Nanobody mutations against a gammaproteobacterial peptidoglycan binding-like domain-containing protein

Target sequence: MVSWPREDLPLSRSERIELQTLLSARQYDAGAPDGIIGANTRKAIRSAQQSFGWPADGYPTHELLENLRKPVGQ

Starting nanobody, numbered sequentially rather than by an antibody scheme: QVQLVESGGGLVQPGGSLRLSCAASGSISGYDIRGWYRQAPGKQRELVAHILNDGFKLYADSVKGRFTISRDNAKNTVYLQMNSLKPEDTAVYYCNELRAPRRRGSGSGYKAEESWGQGTQVTVSS

In silico complex, binder last:
């Protein structure tokens, strides 16, 4: 049984570290860029999602990561 | 404050190659992501390639197999080797650095700084 689309597969450690760094660059305190998706990182994810007008579920998806890779204010 | 200087842009025919360089000065310690973005007239700036602090490389689908990002930490310089260039690669190429501290500062949260170069024009035209 497939419960998730392929584009929602879990982020790798490198991608999680990248996610935390990108969130911090947008001034959302995501905690240390250590690849651990803890409370600080999830709070930062929700803040970024709210700024995009997305449901703010705190989920570290590939879609979120791809959007964060865009330059701020572009 | 980090300053980034790009070089290596120019005019090249389709199928040609260019190598872009991005030298950084004034770096702080911490985790960094170095990379290249490009912006064609009338379009949004888009990611071309990133190289993470641990050496992991990420490429846009449109450049995979043609472009290679690398870094030389001794020179604090990141390179973009661009092969098999196409007219659609025509854009201003900007280098970028995101730097986050590895440790939380006293009394404050984690904050990252973003730096951009001034851009170098790449034109692919016959």
């Amino acid at each position: 049984m497939v419960s998730w689309p392929r584009e929602d597969l879990p982020l790798s450690r490198s991608e999680r570290i990248e996610l935390q760094t990108l969130l911090s660059a947008r001034q959302y305190d995501a905690g240390a860029p250590d690849g651990i998706i803890g409370a600080n990182t999830r709070k930062a994810i929700r803040s970024a999602q709210q700024s995009f007008g997305w449901p703010a579920d705190g989920y570290p998806t590939h879609e979120l990561l791809e959007n964060l890779r865009k330059p701020v204010g572009q | 404050q980090v300053q980034l200087v790009e070089s290596g842009g120019g005019l090249v025919q389709p199928g040609g190659s260019l190598r872009l360089s991005c030298a950084a000065s004034g770096s702080i310690s911490g985790y960094d992501i170095r990379g290249w973005y490009r912006q064609a007239p009338g379009k949004q700036r888009e990611l071309v390639a990133h190289i993470l602090n641990d050496g992991f490389k990420l490429y846009a689908d449109s450049v995979k197999g043609r472009f290679t990002i690398s870094r030389d930490n001794a020179k604090n310089t990141v390179y973009l080797q661009m092969n098999s260039l196409k007219p659609e690669d025509t854009a201003v190429y900007y280098c970028n650095e995101l730097r986050a501290p590895r440790r939380r500062g006293s009394g404050s949260g984690y904050k990252a700084e973003e730096s951009w170069g001034q851009g170098t024009q790449v034109t692919v035209s016959s």

All structures and outcomes here are computational predictions, and none was confirmed by experiment.

1. The L52I/L98I variant's affinity was estimated to be far higher than that of the starting design, which could not be placed reliably on the target. I52 in CDR2 now rested against target S14, and I98 in CDR3 against target T21 and A25. Compact, beta-branched side chains may suit this helical surface, though their separate effects were unknown. This candidate became the reference, the best design so far.

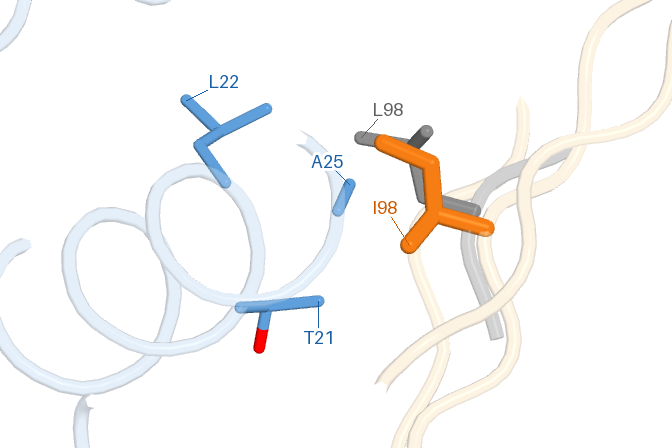
L98I beside target T21, L22 and A25, with the old side chain gray, the new one orange and target residues blue. Throughout, dashed lines are the polar contacts of just the one model drawn; the discussion ignores those that don't recur across predictions.

2. A100V/S108G, both in CDR3, was predicted to be favorable for binding. A100 had touched target P33, and valine also reached T21, plausibly filling more nonpolar space. G108 grazed target D29, where serine had made no lasting contact. Binder I52 gained target I17, while binder Y110 lost S24 and P33. Both mutations were carried forward.

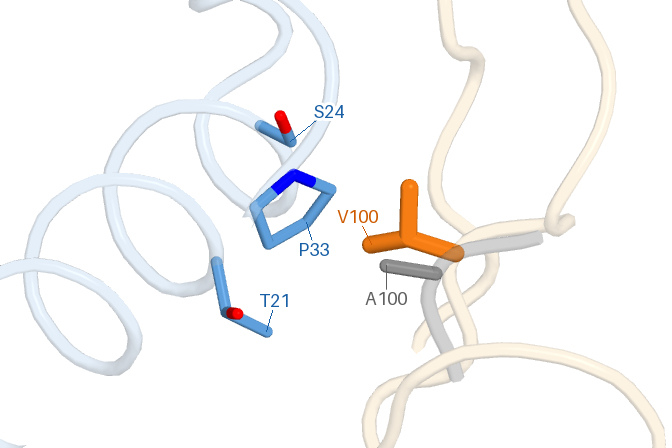
A100V with target T21, S24 and P33.

3. With L58Y/Y110F in place, the target was modelled as engaged far worse than by the reference. Position 58 in CDR2 still met target R69, and position 110 in CDR3 still met G31 and A32. However, framework Y37 lost its hydrogen bond to the target's R69 backbone, and binder I52 lost E18. The contacts did not show which mutation was responsible, and neither was kept.

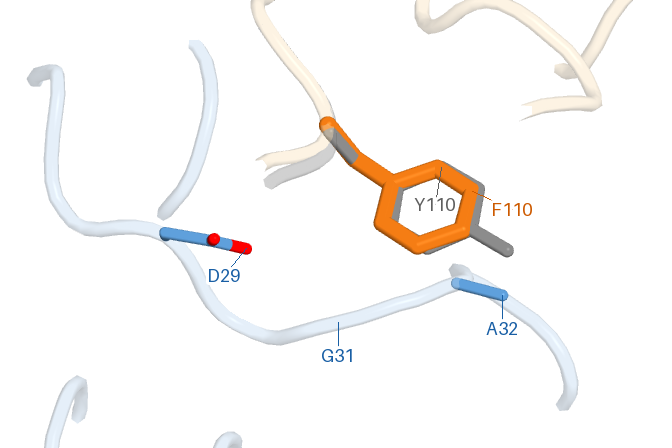
Y110F with target D29, G31 and A32.

4. The I52P variant's affinity was estimated to be far lower than the reference's. Isoleucine had covered target S14, I17 and E18, whereas proline held no stable contact. Binder D54 lost its hydrogen bond to S14 and binder H50 left E18, despite gains by Y31 and H50 elsewhere. Proline probably lacked the reach and may also have distorted CDR2, so I52 stayed.

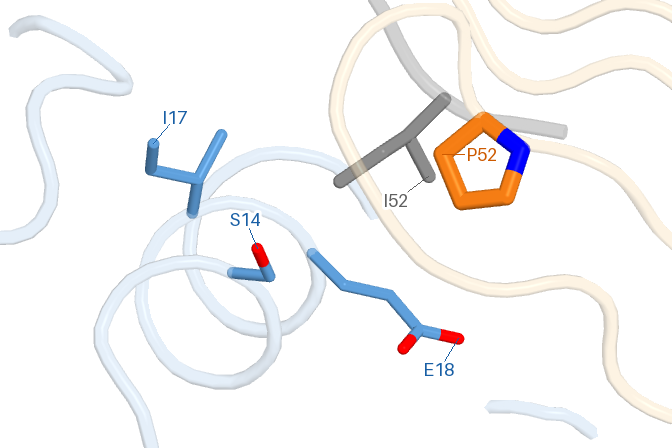
I52P with target S14, I17 and E18.

5. I33V/L58Q was predicted to be strongly unfavorable and was dropped. I33 in CDR1 had spanned target E18, T21 and L22, but the shorter valine reached only T21. Q58 kept the contact with target R69 and added a hydrogen bond to it. Lost nonpolar coverage at 33 was a plausible cause, though the mutations were not separated.

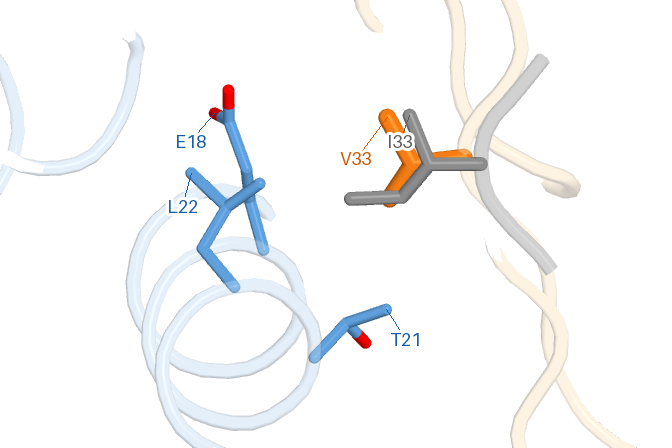
I33V with target E18, T21 and L22.

6. With D54E in CDR2, the target was modelled as engaged worse than by the reference. Aspartate had hydrogen bonded to target S14, while the longer glutamate formed a salt bridge with R13 instead. Binder I52 also lost I17 and E18. The ion pair apparently did not repay the loss of that close fit, and D54 stayed.

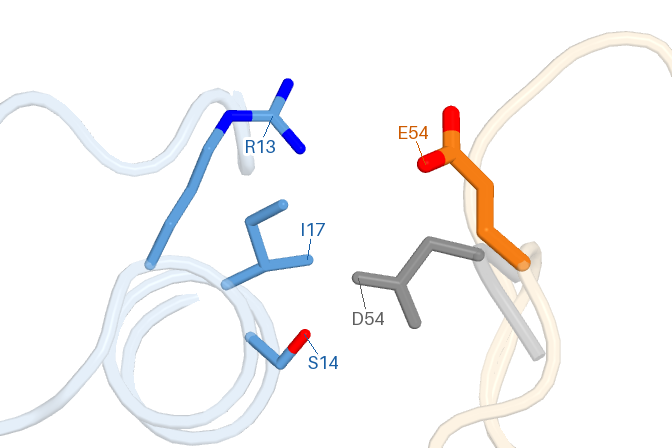
D54E with target R13, S14 and I17.

7. The F56I variant's affinity was estimated to be far below the reference's. Either side chain at this CDR2 position touched target S14, but binder R45 lost P71, H50 lost E18 and I52 lost I17. The aromatic ring may help seat the surrounding binder surface, so its own contact could understate its role. F56 was retained.

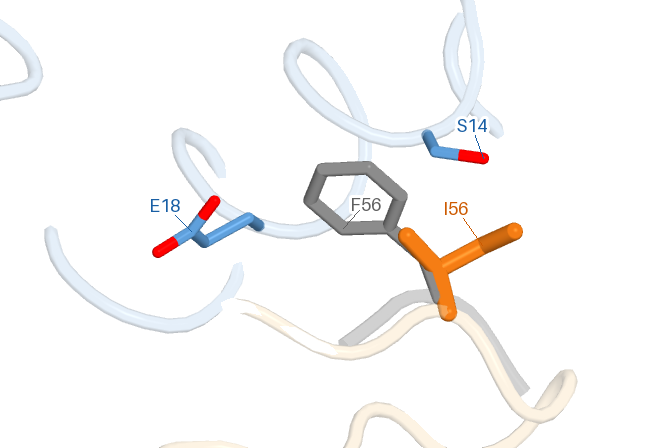
F56I with target S14 and E18.

8. I33F/V100P was predicted to be highly unfavorable and was discarded. I33 had lain against target E18, T21 and L22, and V100 against T21 and P33, but this candidate had no dependable docking position. A bulky ring could have crowded the helix, or proline could have strained CDR3.

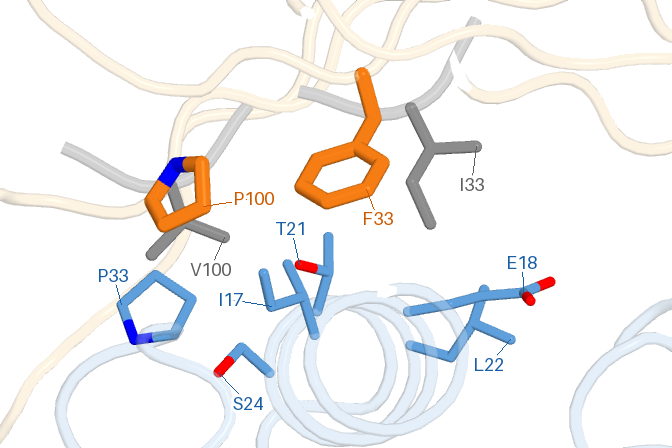
I33F/V100P with target I17, E18, T21, L22, S24 and P33.

9. With L58Y/A112G in place, the target was modelled as engaged better than by the reference. Y58 met target R69, as leucine had. In CDR3, A112 had leaned on target S24, whereas G112 used its backbone to hydrogen bond with Q27 and the S24 backbone. Binder Y110 also gained a backbone hydrogen bond to S24, so glycine may have let the loop settle closer. Both mutations were kept, and L58Y's presence here cast suspicion on Y110F in candidate 3.

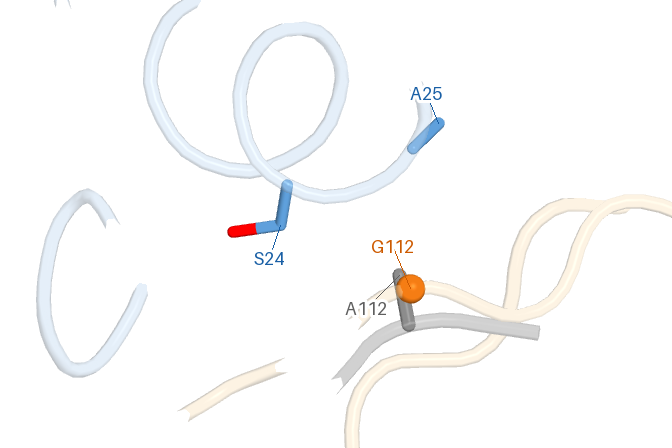
A112G with target S24 and A25.

10. The I98Y/G112P variant's affinity was estimated to be far lower than the new reference's. Y98 kept target A25 but traded T21 for V72. P112 touched target S24 and A25 without glycine's hydrogen bonds, and binder Y110 lost its backbone bond to D29. Proline has no backbone NH and restricts loop shape, which could explain this, though the larger tyrosine may also have contributed. Neither was kept.

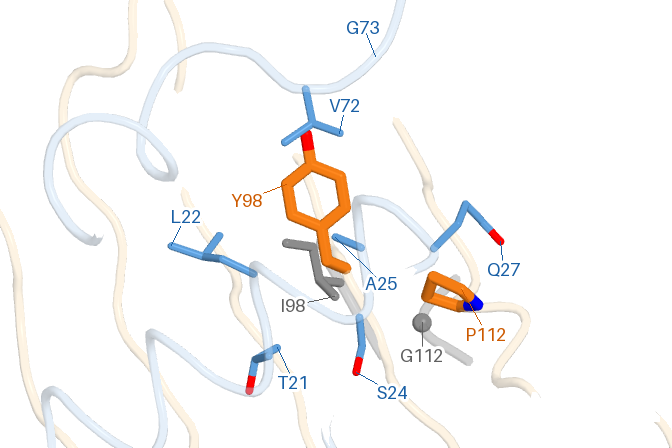
I98Y/G112P with target T21, L22, S24, A25, Q27, V72 and G73.

11. I52D was predicted to be unfavorable, and the reference stood. Aspartate gave up isoleucine's contacts with target I17 and E18, while binder D54 lost S14 and binder I33 lost L22. A short carboxylate seemed poorly matched to nonpolar I17 and acidic E18.

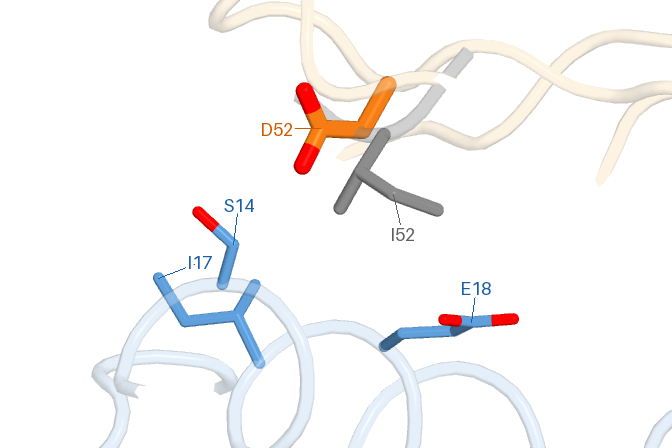
I52D with target S14, I17 and E18.

12. With F56T/V100A in place, the target was modelled as engaged far worse, so both were dropped. T56 kept the contact with target S14 and added a hydrogen bond, and A100 still touched T21 and P33. Binder I52 shifted from target I17 to S14. As with F56I, removing the ring coincided with losing that I17 contact, although reduced bulk at 100 may have mattered too.

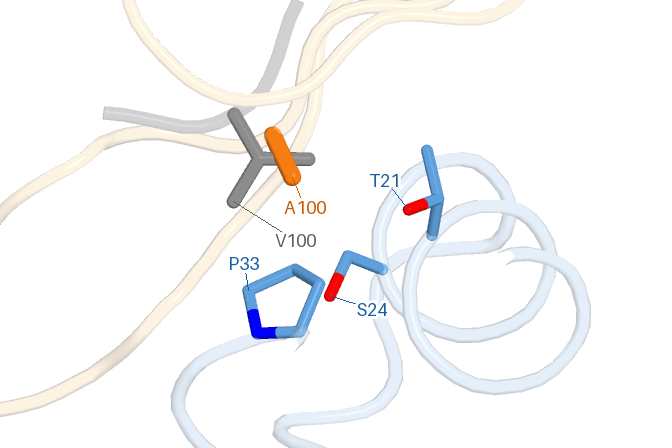
V100A with target T21, S24 and P33.

13. The Y58R/G112A variant's affinity was estimated to be lower than the reference's. R58 made salt bridges with target E15 and E18 but put positive charge beside R69. A112 kept the backbone hydrogen bond to target Q27, yet both it and binder Y110 lost their bonds to S24. Charge repulsion or a less accommodating loop could have been responsible, and neither mutation was kept.

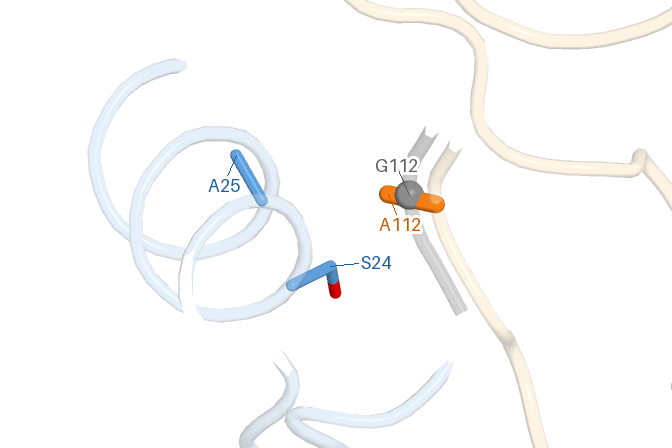
G112A with target S24 and A25.

14. I52A/Y58Q was predicted to be unfavorable and was set aside. Alanine lost isoleucine's contacts with target I17 and E18, while Q58 still lay against R69 as tyrosine had. Together with the proline and aspartate results, this suggested that position 52 needs enough nonpolar bulk to reach the helix, though Y58Q may have shared the cost.

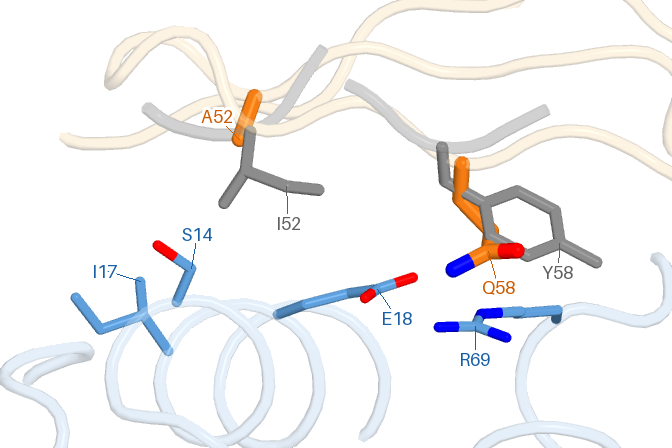
I52A/Y58Q with target S14, I17, E18 and R69.

15. With Y110K/G112Y in place, the target was modelled as engaged far worse, and no reliable complex emerged. Y110 had covered target G31 and A32, and the backbone at 110 and 112 had bonded to S24, Q27 and D29. Removing one ring and adding another in place of glycine probably disrupted this close approach. The reference was unchanged.

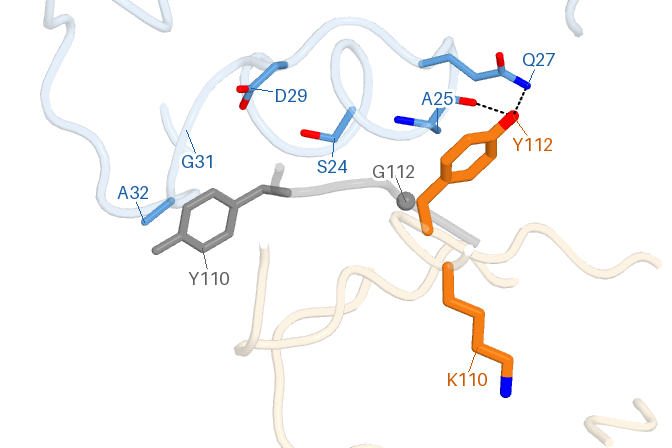
Y110K/G112Y with target S24, A25, Q27, D29, G31 and A32.

16. The D54A/G108R variant's affinity was estimated to be far lower than the reference's, and the nanobody docked differently. D54 had hydrogen bonded to target S14 and touched I17, while G108 had brushed D29. Neither replacement held a lasting contact. Losing the S14 bond may have contributed, but the changed pose obscured the cause. Both were dropped.

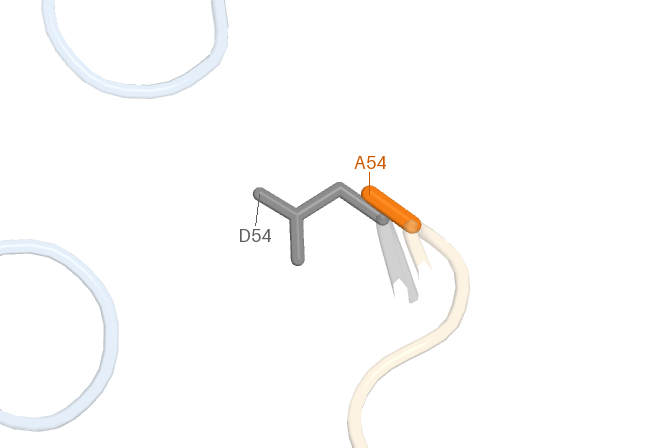
D54A, with the old binder laid onto the new pose and no target residue close enough to draw.

17. P101G in CDR3 was predicted to be favorable and was carried forward. Neither residue made sustained contact with the target. Binder Y31 gained target A32, while binder Y110 lost its backbone hydrogen bond to S24. The contacts did not clearly explain the gain, though a freer loop may have helped indirectly.

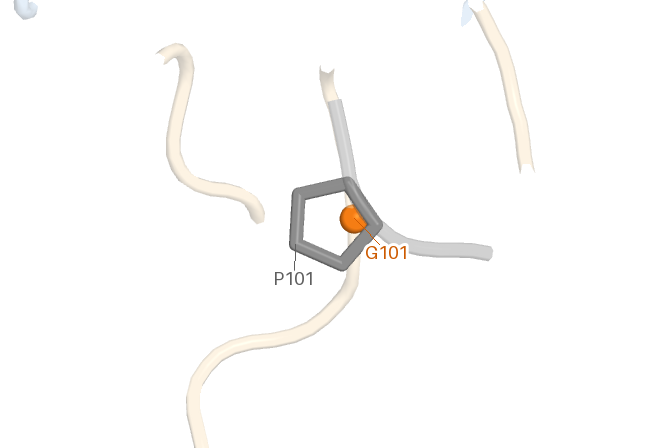
P101G, with no target residue close enough to draw.

18. With D32T/Y110W in place, the target was modelled as engaged about as well as by the reference, which was retained. Position 32 in CDR1 stayed clear of the target either way. Like tyrosine, W110 covered target G31 and A32 and kept the backbone hydrogen bond to D29, although binder Y31 lost A32. A larger ring appeared tolerable here.

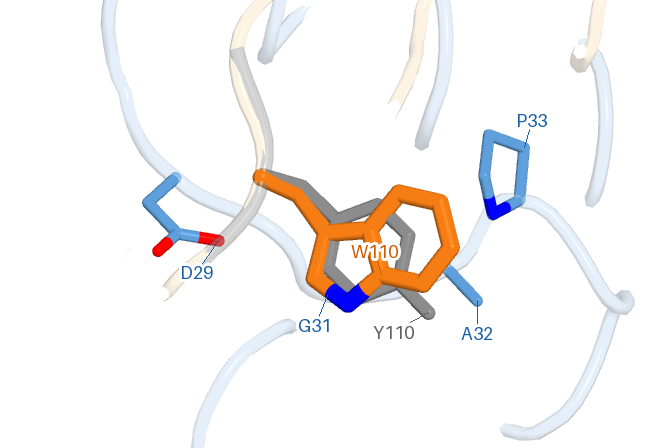
Y110W with target D29, G31, A32 and P33.

19. The I52D/Y110W variant's affinity was estimated to be lower than the reference's, and it was not kept. W110 preserved tyrosine's contacts and added target P33, but D52 again let go of I17 and E18, and binder D54 lost its hydrogen bond to S14. Given candidates 11 and 18, I52D was the likelier cause.

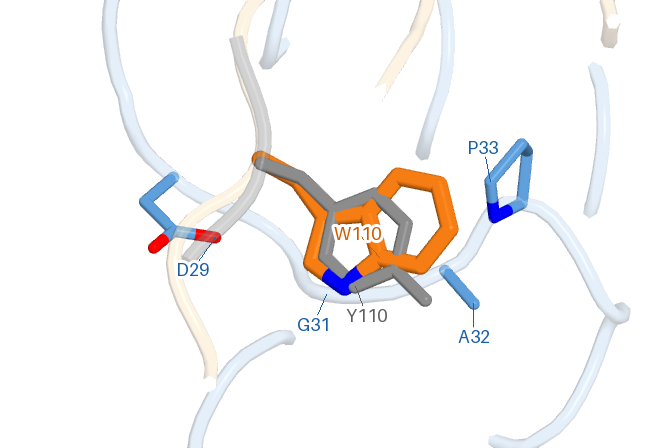
Y110W with target D29, G31, A32 and P33.

The best design overall was candidate 17, carrying L52I/L58Y/L98I/A100V/P101G/S108G/A112G. It had a confidently modelled interface and was predicted to bind far better than the starting nanobody.

Final sequence: QVQLVESGGGLVQPGGSLRLSCAASGSISGYDIRGWYRQAPGKQRELVAHIINDGFKYYADSVKGRFTISRDNAKNTVYLQMNSLKPEDTAVYYCNEIRVGRRRGSGGGYKGEESWGQGTQVTVSS

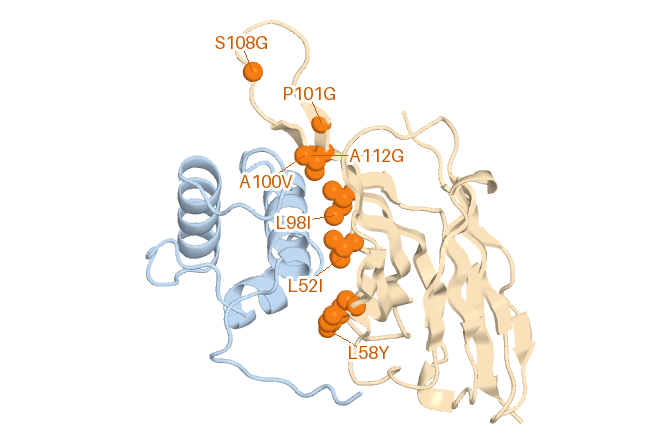
The final complex, with the target pale blue, the binder pale orange and side chains that differ from the start as orange spheres.

Along the target helix from S14 to A25, the predictions favored branched nonpolar side chains: binder I52 against I17 and E18, I33 against E18, T21 and L22, I98 against T21 and A25, and V100 against T21, S24 and P33. Support was clearest for I52, since the others were only changed in pairs. Target S14 was best served by the short hydrogen-bonding D54 and aromatic F56, while binder H50 hydrogen bonded to E18.

At the target's Q27 to P33 loop, the predictions favored close backbone approach, with G112 bonding to Q27 and tyrosine or tryptophan at 110 bonding to D29 and covering G31 and A32. Glycine was also preferred at 101, away from the target. Binder Y58 lay against target R69, and framework Y37, Q44, R45 and L47, never varied, met R69, P71 and Q74.

The predictions argued against short or acidic residues at 52, a longer acid at 54 and losing the ring at 56. Pairs that resized 33, enlarged 98 or 112, or put phenylalanine or lysine at 110 also fared poorly, as did every candidate introducing proline. New salt bridges and side-chain hydrogen bonds did not rescue candidates that gave up existing close contacts.